# Side-chain requirements of a minibinder against a Porphyromonas protein

The target is a Porphyromonas protein containing a type I restriction enzyme R protein N-terminal domain. The site addressed here combines one face of a helix, neighbouring strands and loops, and the C-terminal tail.

Target sequence: MKPLHLPSYPALIEEQSGRSVIYDVYRQSMVALTPEEWVRQHFLHYLSDHLGYPRLSIQVESLVASSIRQDRFDAMIYGPGGRVLALIECKAPEVPLSQDTVNQISRYNAHYHAPLLMMTNGLTHLVLQIDYATATAKPLAEIPSYQRALDILQTSKV

Starting minibinder, 93 residues: NAVRRLRRAVESGDYEEIVEGMEELADELMERENIALVILGVILKYVKRKMEEAAEEYGRDSPEFRREFRRYLRKLKIVLEKIEEELEEEEEQ

Backbone model:
């Protein structure tokens, strides 16, 4: 696996029938280890282990829900009261983050109205803050801590 | 076009015309390559949803709805102004 611009963690990796699988604590299962899954696992562990996001607040999109609607994102973060705090989109490291990446997660956000959109390919990270009260959006200089994200959620009410 | 349609609907104050105009414009914006317009389309759908929720909760003939509708109509005007500014900037490029 390629080195990422994310902290390493002691990932549980096994070989099953000639294919690598990785343990996903958020789905509580072994999943296929792909370049995108490698990024997703590292990014989610960065959020929970380093930035204070509770593991239970992170919901990885189920295959059943995503395959039926063709509307998908990799994961979502819940805040207090069941409000959606962030949407997350992960790409393989070989895939540059592009305008299409931003457009796709933004369109998905039409269903959730999250104040934060987080995009990563494991080497570069882009976080957009959407302020619904002022109808503005801005990139953040860094991935926010959970506490900072909660503060953003409180001030984005209409 | 969708911008002018929504402007006329806002001037009339007709709830049905406003909601229809918001949906049409938001769908057009969300198909654009310009991310600022896509995001404004998302915000427009959010305001529309809040108007619809107020109509469902209070009923369209209630004083509670009229108060909420006026509040979200002010938000819509801010959003629409930003949409118009962004479209003008896009044309200048």
């Amino acid at each position: 696996m390629k080195p990422l611009h994310l902290p390493s963690y002691p990932a549980l990796i096994e070989e099953q029938s000639g294919r690598s699988v990785i343990y996903d604590v958020y789905r509580q299962s072994m999943v296929a280890l792909t370049p995108e899954e490698w990024v997703r696992q590292h990014f989610l562990h960065y959020l929970s282990d380093h930035l204070g996001y509770p593991r239970l607040s992170i919901q990885v999109e189920s295959l059943v829900a995503s395959s039926i609607r063709q509307d998908r994102f990799d994961a979502m973060i819940y805040g207090p009261g069941g409000r959606v705090l962030a949407l997350i989109e992960c790409k393989a490291p070989e895939v540059p983050l592009s305008q299409d990446t931003v457009n796709q997660i933004s369109r998905y956000n039409a269903h959730y109205h999250a104040p934060l959109l987080m995009m990563t390919n494991g080497l570069t990270h882009l976080v957009l803050q959407i302020d619904y009260a002022t109808a503005t959006a801005k990139p953040l200089a860094e991935i926010p801590s959970y506490q900072r994200a909660l503060d953003i959620l409180q001030t984005s009410k209409v | 076009n969708a911008v002018r349609r929504l402007r006329r609907a806002v001037e009339s104050g007709d709830y049905e015309e406003i909601v229809e105009g918001m949906e049409e414009l938001a769908d057009e914006l969300m198909e654009r390559e310009n991310i600022a317009l896509v995001i404004l389309g998302v915000i427009l759908k959010y305001v529309k949803r809040k108007m619809e929720e107020a109509a469902e909760e209070y009923g369209r003939d209630s004083p509670e709805f009229r108060r909420e509708f006026r509040r979200y109509l002010r938000k819509l005007k801010i959003v629409l102004e930003k949409i118009e500014e962004e479209l003008e900037e896009e044309e200048e490029q």

The target helix presents Q99, V102, N103, S106, R107, N109 and A110, with H113 just beyond it. Alongside lie I130, Y132, A135 and A137, a largely nonpolar group, and the terminal V158. The binder meets this surface mainly with helix 3, supported by helices 2 and 4 and a loop.

All structures and binding outcomes described here are computed, and none has been measured. Each round edits the binder and compares the result with the parent sequence, meaning the best design up to that point.

## 1. R32->S

Binder R32, in the loop before helix 3, hydrogen-bonds through its backbone to target R107. With serine, predicted affinity falls. The variant cannot be placed reliably on the target. Serine has the same backbone groups, so the original contact does not explain the loss.

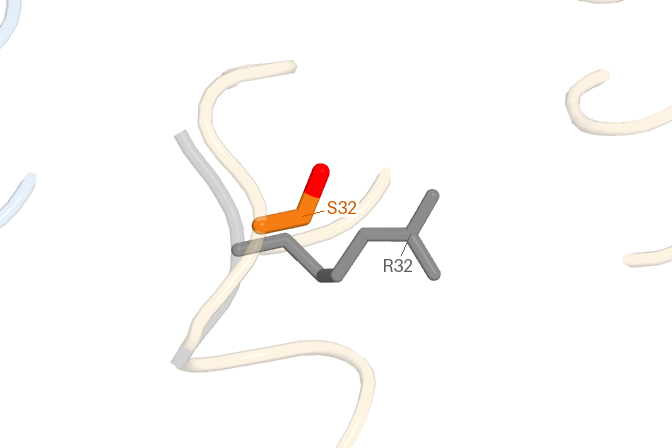
R32->S, with no target residue near enough to be drawn; close-ups show the old side chain in gray, the new one in orange and target residues in blue. These views use one predicted model apiece and draw its polar contacts as dashes; the text counts only contacts that most of the models share.

## 2. V42->W

Tryptophan replaces V42 of binder helix 3, which rests against target A110. The edit is computed to be strongly unfavorable, and no dependable binding geometry emerges. The helices probably approach too closely here to admit an indole ring.

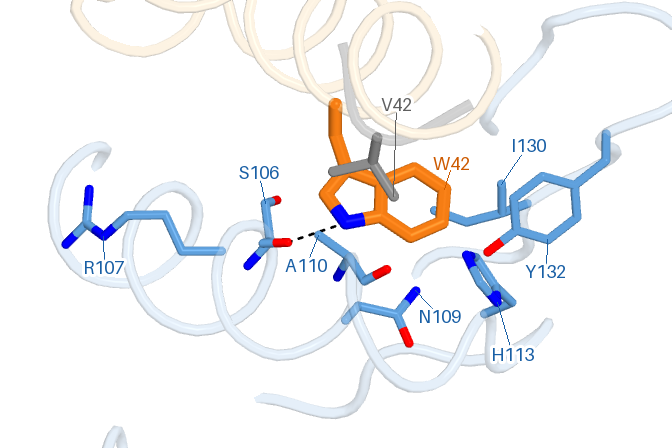
V42->W amid target S106, N109, A110, H113 and Y132.

## 3. Y46->L

Binder Y46, which lies against target H113, Y132 and V158, becomes leucine. Predicted affinity is lower, and the new contacts are uncertain. Leucine remains hydrophobic but may lack the reach and flat face that suit these ring-bearing neighbours.

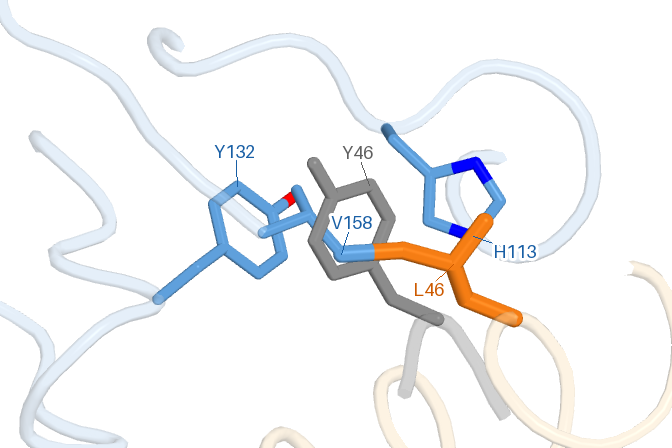
Y46->L beside target H113, Y132 and V158.

## 4. I43->Y

This round puts tyrosine at binder I43, a helix 3 residue nestled among target I130, Y132 and A135. Predicted affinity falls sharply. The complex is poorly defined, plausibly because a long phenolic side chain overfills a nonpolar recess that fits isoleucine.

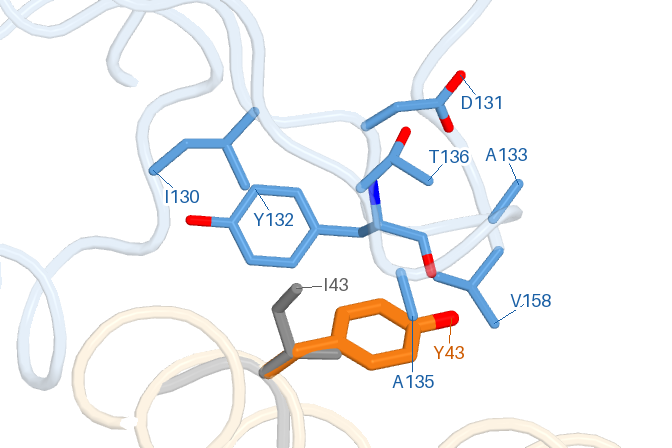
I43->Y, overlaid on the parent's pose, with target I130, Y132 and A135.

## 5. M30->E

In binder helix 2, M30 touches target R107 and A110, and its backbone hydrogen-bonds to R107. Glutamate here is predicted to be very harmful, leaving no trustworthy placement. A carboxylate could in principle pair with arginine, but nonpolar contact appears to matter more at this position.

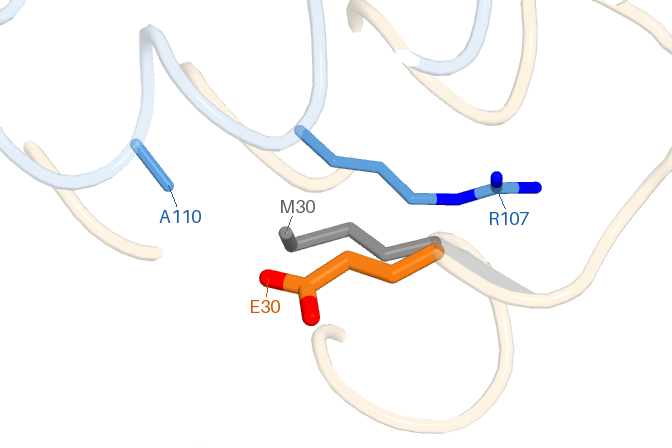
M30->E, superimposed on the parent's pose, near target R107 and A110.

## 6. K82->M

Methionine replaces K82 of binder helix 4, which leans on target A135. Predicted affinity is much lower, and the binding arrangement is unresolved. Methionine should also be able to touch an alanine, so that contact offers no explanation, although the lost charge may matter.

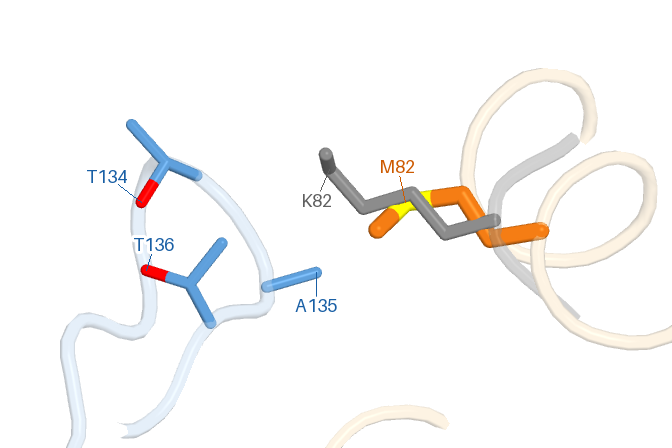
K82->M next to target T134, A135 and T136.

## 7. Y46->R

Binder Y46 exchanges the ring that meets target H113, Y132 and V158 for an arginine side chain. The computed effect is highly unfavorable. New contacts cannot be assigned, but a flexible, charged group is probably a poor substitute for an aromatic ring in these surroundings.

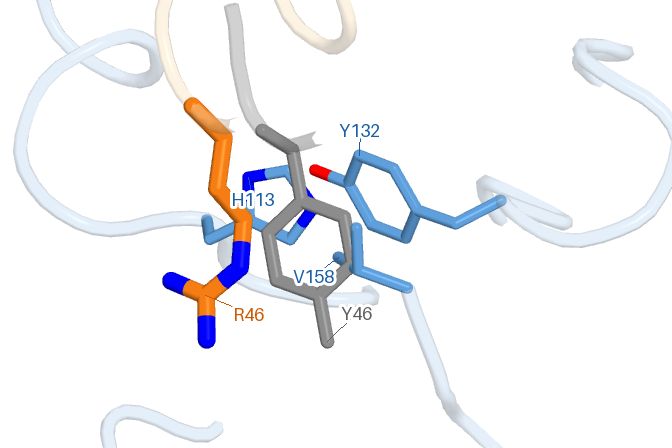
Y46->R with target H113, Y132 and V158.

## 8. M30->Y + Y46->S

The binder gains a ring at M30, which contacts target R107 and A110, and gives up the ring of Y46, which contacts target H113, Y132 and V158. Together the edits are predicted to be severely harmful, with no clear docking geometry. Their effects cannot be separated, though the other replacements of Y46 suggest that losing its ring contributes.

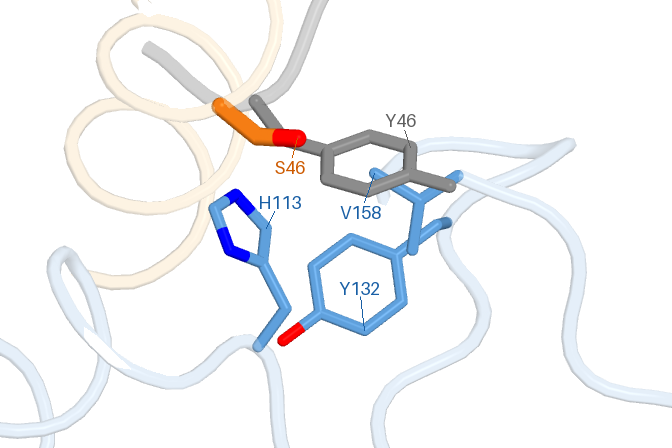
Y46->S, one of the paired edits, beside target H113, Y132 and V158.

## 9. L40->A

Alanine shortens L40 of binder helix 3, which only grazes target A135. Predicted affinity falls steeply, and the binder's position becomes uncertain. So faint a contact cannot account for this; the leucine may instead help to hold the binder's helices in place.

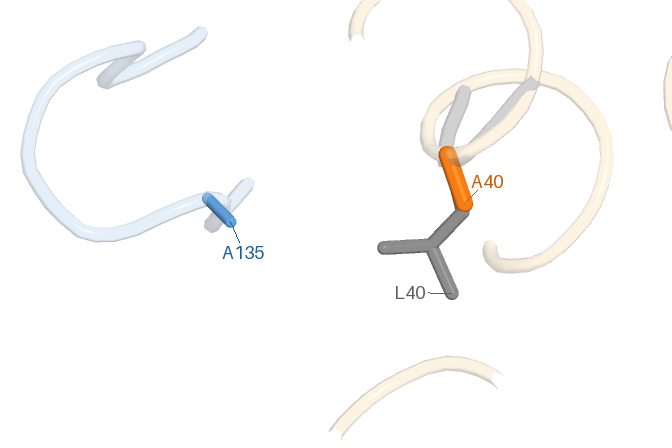
L40->A near target A135.

## 10. I39->L

Binder I39, which sits against target A137, is changed to its isomer leucine. The edit is computed to be very unfavorable, and the model gives no reliable contacts. Since size and hydrophobicity hardly change, the branching of the side chain probably determines its fit against the target strands.

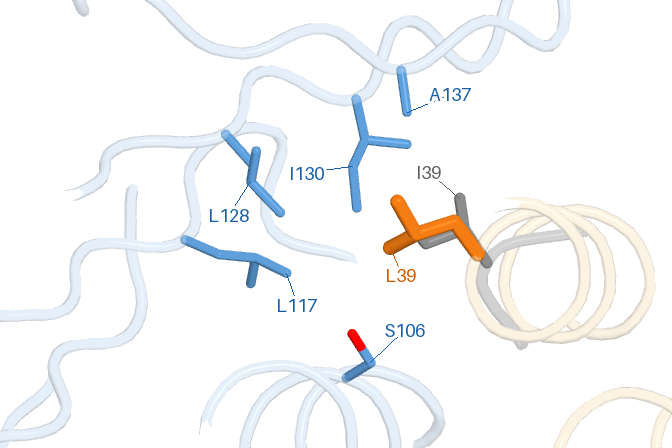
I39->L among target S106, L117, L128, I130 and A137.

## 11. I35->V + I43->K

Valine trims binder I35, which touches target Q99, V102 and N103, while lysine replaces binder I43 against target I130, Y132 and A135. The pair is predicted to be harmful and yields no well-defined complex. Placing a charge in a nonpolar recess is a plausible cause, but neither edit is tested alone. The starting design remains the parent sequence.

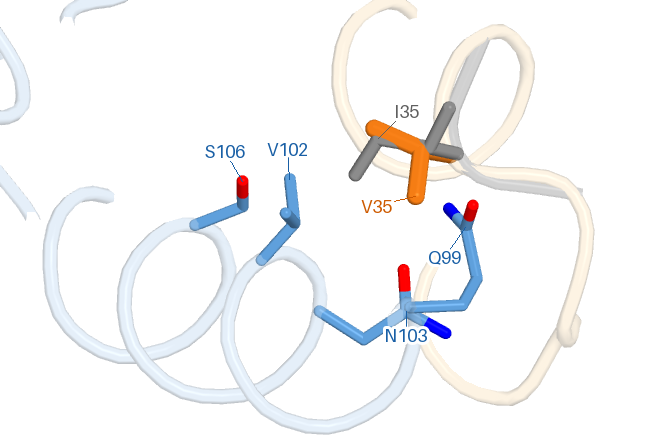
I35->V, laid over the parent's pose, with target Q99, V102, N103 and S106.

## 12. V38->I

Isoleucine adds a carbon to V38 of binder helix 3, which scarcely reaches target N103, S106 and R107. Predicted affinity rises greatly, and the edit enters the parent sequence.

I38 now rests firmly against those residues. Elsewhere, binder E33 gains a salt bridge with target R107, while binder R49 loses its packing against target H113. The extra carbon probably fills a gap between the helices while preserving the branched shape of valine.

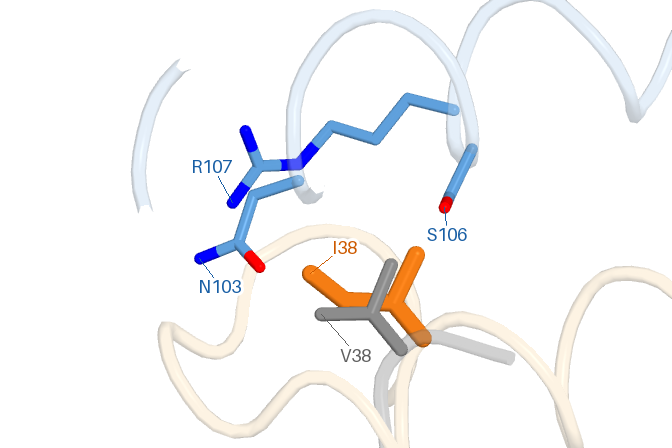
V38->I facing target N103, S106 and R107.

## 13. M30->L

Leucine replaces binder M30, which in the current parent sequence touches target A110 and hydrogen-bonds through its backbone to target R107. The edit is predicted to be helpful and is carried forward.

L30 keeps these contacts, and binder V42 now also meets target N109. In contrast to glutamate, leucine preserves the nonpolar character of the position, and being less flexible than methionine it may seat the binder more steadily.

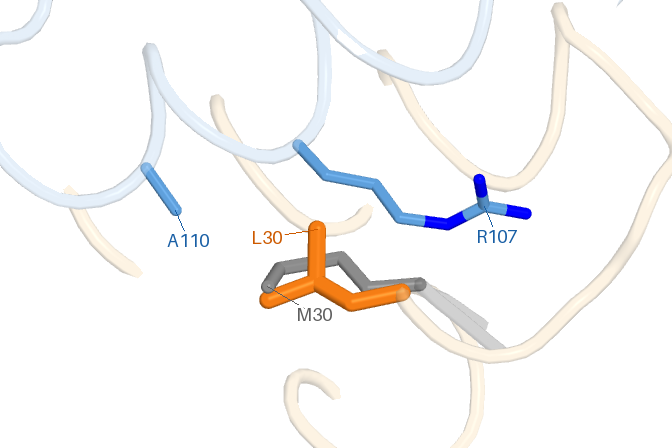
M30->L beside target R107 and A110.

## 14. V79->F

In binder helix 4, V79 makes only marginal contact with target A135. With phenylalanine, predicted affinity is far lower, so valine stays.

The ring merely brushes target Y132 and A133. Binder L40 gains contact with target A135, but binder I35, I43 and Y46 lose their packing against target N103, I130 and Y132, respectively. The added bulk seems to shift helix 3 out of position.

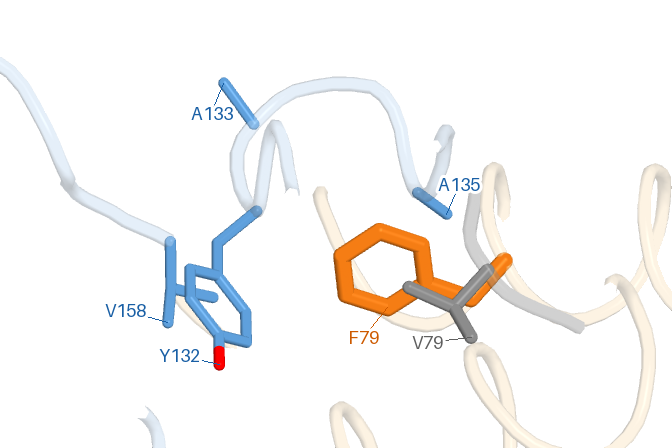
V79->F near target Y132, A133, A135 and V158.

## 15. I35->T + K75->Y

Threonine replaces binder I35, now lying against target V102 and N103, and tyrosine replaces K75 of binder helix 4, which just skims target A133. The combination is computed to be favorable, and both edits join the parent sequence.

T35 hydrogen-bonds to target Q99 and N103. Y75 hydrogen-bonds to the backbone of target Y132 and covers Y132, A135 and V158, while the backbone of binder Y46 gains a hydrogen bond to target H113. A hydroxyl suits the amide side chains and a ring suits the nonpolar patch, so either edit could contribute.

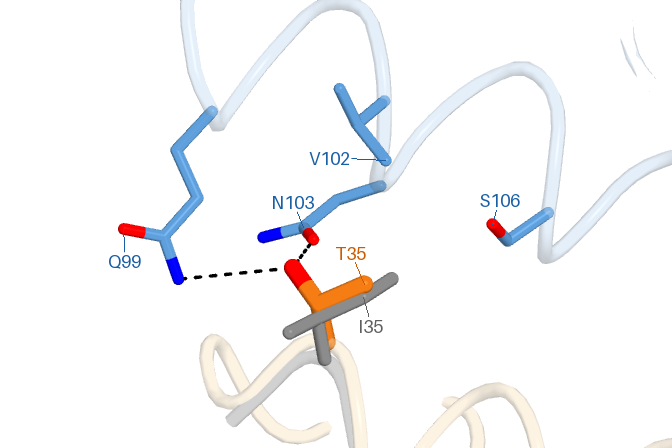
I35->T, one of the paired edits, with target Q99, V102, N103 and S106.

## 16. V42->Y

Binder V42, at this stage touching target N109 and A110, becomes tyrosine. This is predicted to be very harmful, and the edit is dropped.

Y42 reaches target S106, N109, A110 and Y132, hydrogen-bonding to N109 and, through its backbone, to H113. Binder T35 also picks up target V102. However, binder I39 parts from target A137, and the backbones of binder E33 and Y46 lose their hydrogen bonds to target Q99 and H113. As with tryptophan, a large ring probably wedges the surfaces apart, gaining local contacts at the expense of the overall fit.

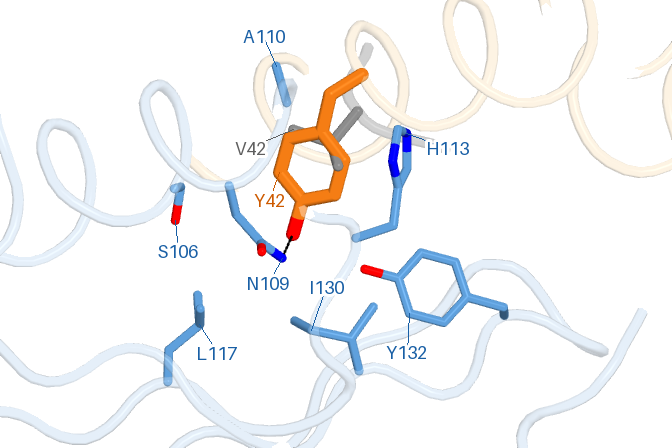
V42->Y amid target S106, N109, A110, H113 and Y132.

## 17. T35->G

Glycine removes the side chain of binder T35, which hydrogen-bonds to target Q99 and N103. The edit is predicted to be harmless but brings no clear gain, so the parent sequence keeps threonine.

G35 hardly reaches those residues, and binder E33 loses its backbone hydrogen bond to target Q99. These bonds apparently add little, perhaps because water can replace them. That points toward Y75 as the source of the gain in round 15, although K75->Y is never tested alone.

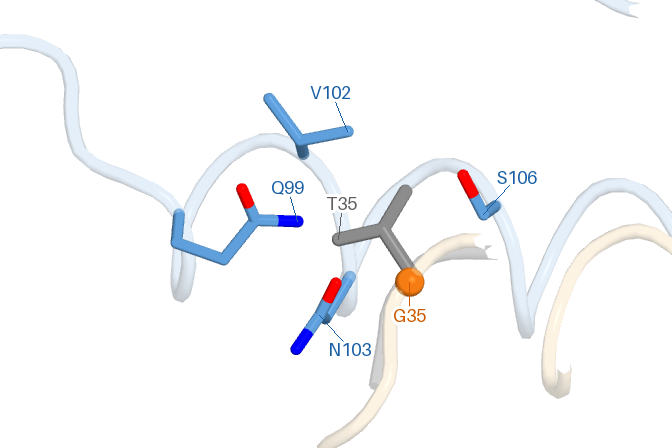
T35->G beside target Q99, V102, N103 and S106.

## The final design and the target's preferences

The best design carries M30->L + I35->T + V38->I + K75->Y. Its predicted affinity is far higher than that of the starting design, and its interface is modelled with confidence.

Final sequence: NAVRRLRRAVESGDYEEIVEGMEELADELLERENTALIILGVILKYVKRKMEEAAEEYGRDSPEFRREFRRYLRYLKIVLEKIEEELEEEEEQ

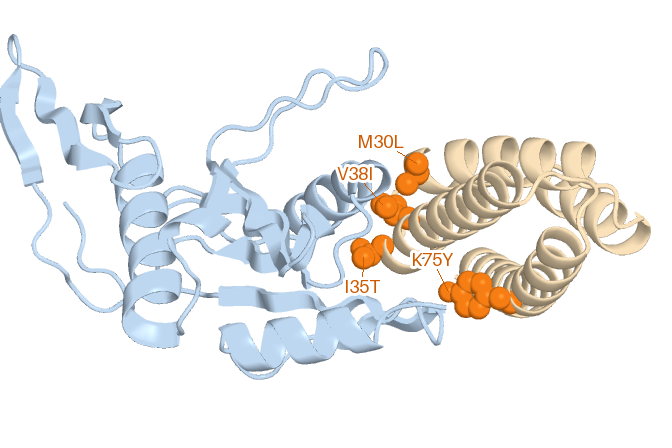
The final complex, with the target in pale blue, the binder in pale orange and side chains that differ from the start as orange spheres.

The predictions favor a binder whose helix 3 presents closely fitted, β-branched nonpolar side chains: I38 against target N103, S106 and R107, I39 against I130 and A137, V42 against N109 and A110, and I43 against I130, Y132 and A135. Beside this core they favor tyrosine at binder position 46, and probably at 75, to engage target Y132 and V158. Near target R107, the preferred binder has leucine at 30, retains R32 and forms a salt bridge through E33. Binder position 35 is more permissive, accepting threonine or glycine about equally.

The predictions disfavor aromatic bulk at binder positions 42, 43 and 79, a negative charge at 30, altered branching at 39 and loss of the ring at 46. They also favor keeping binder L40 and K82, whose modest contacts understate the predicted cost of replacing them.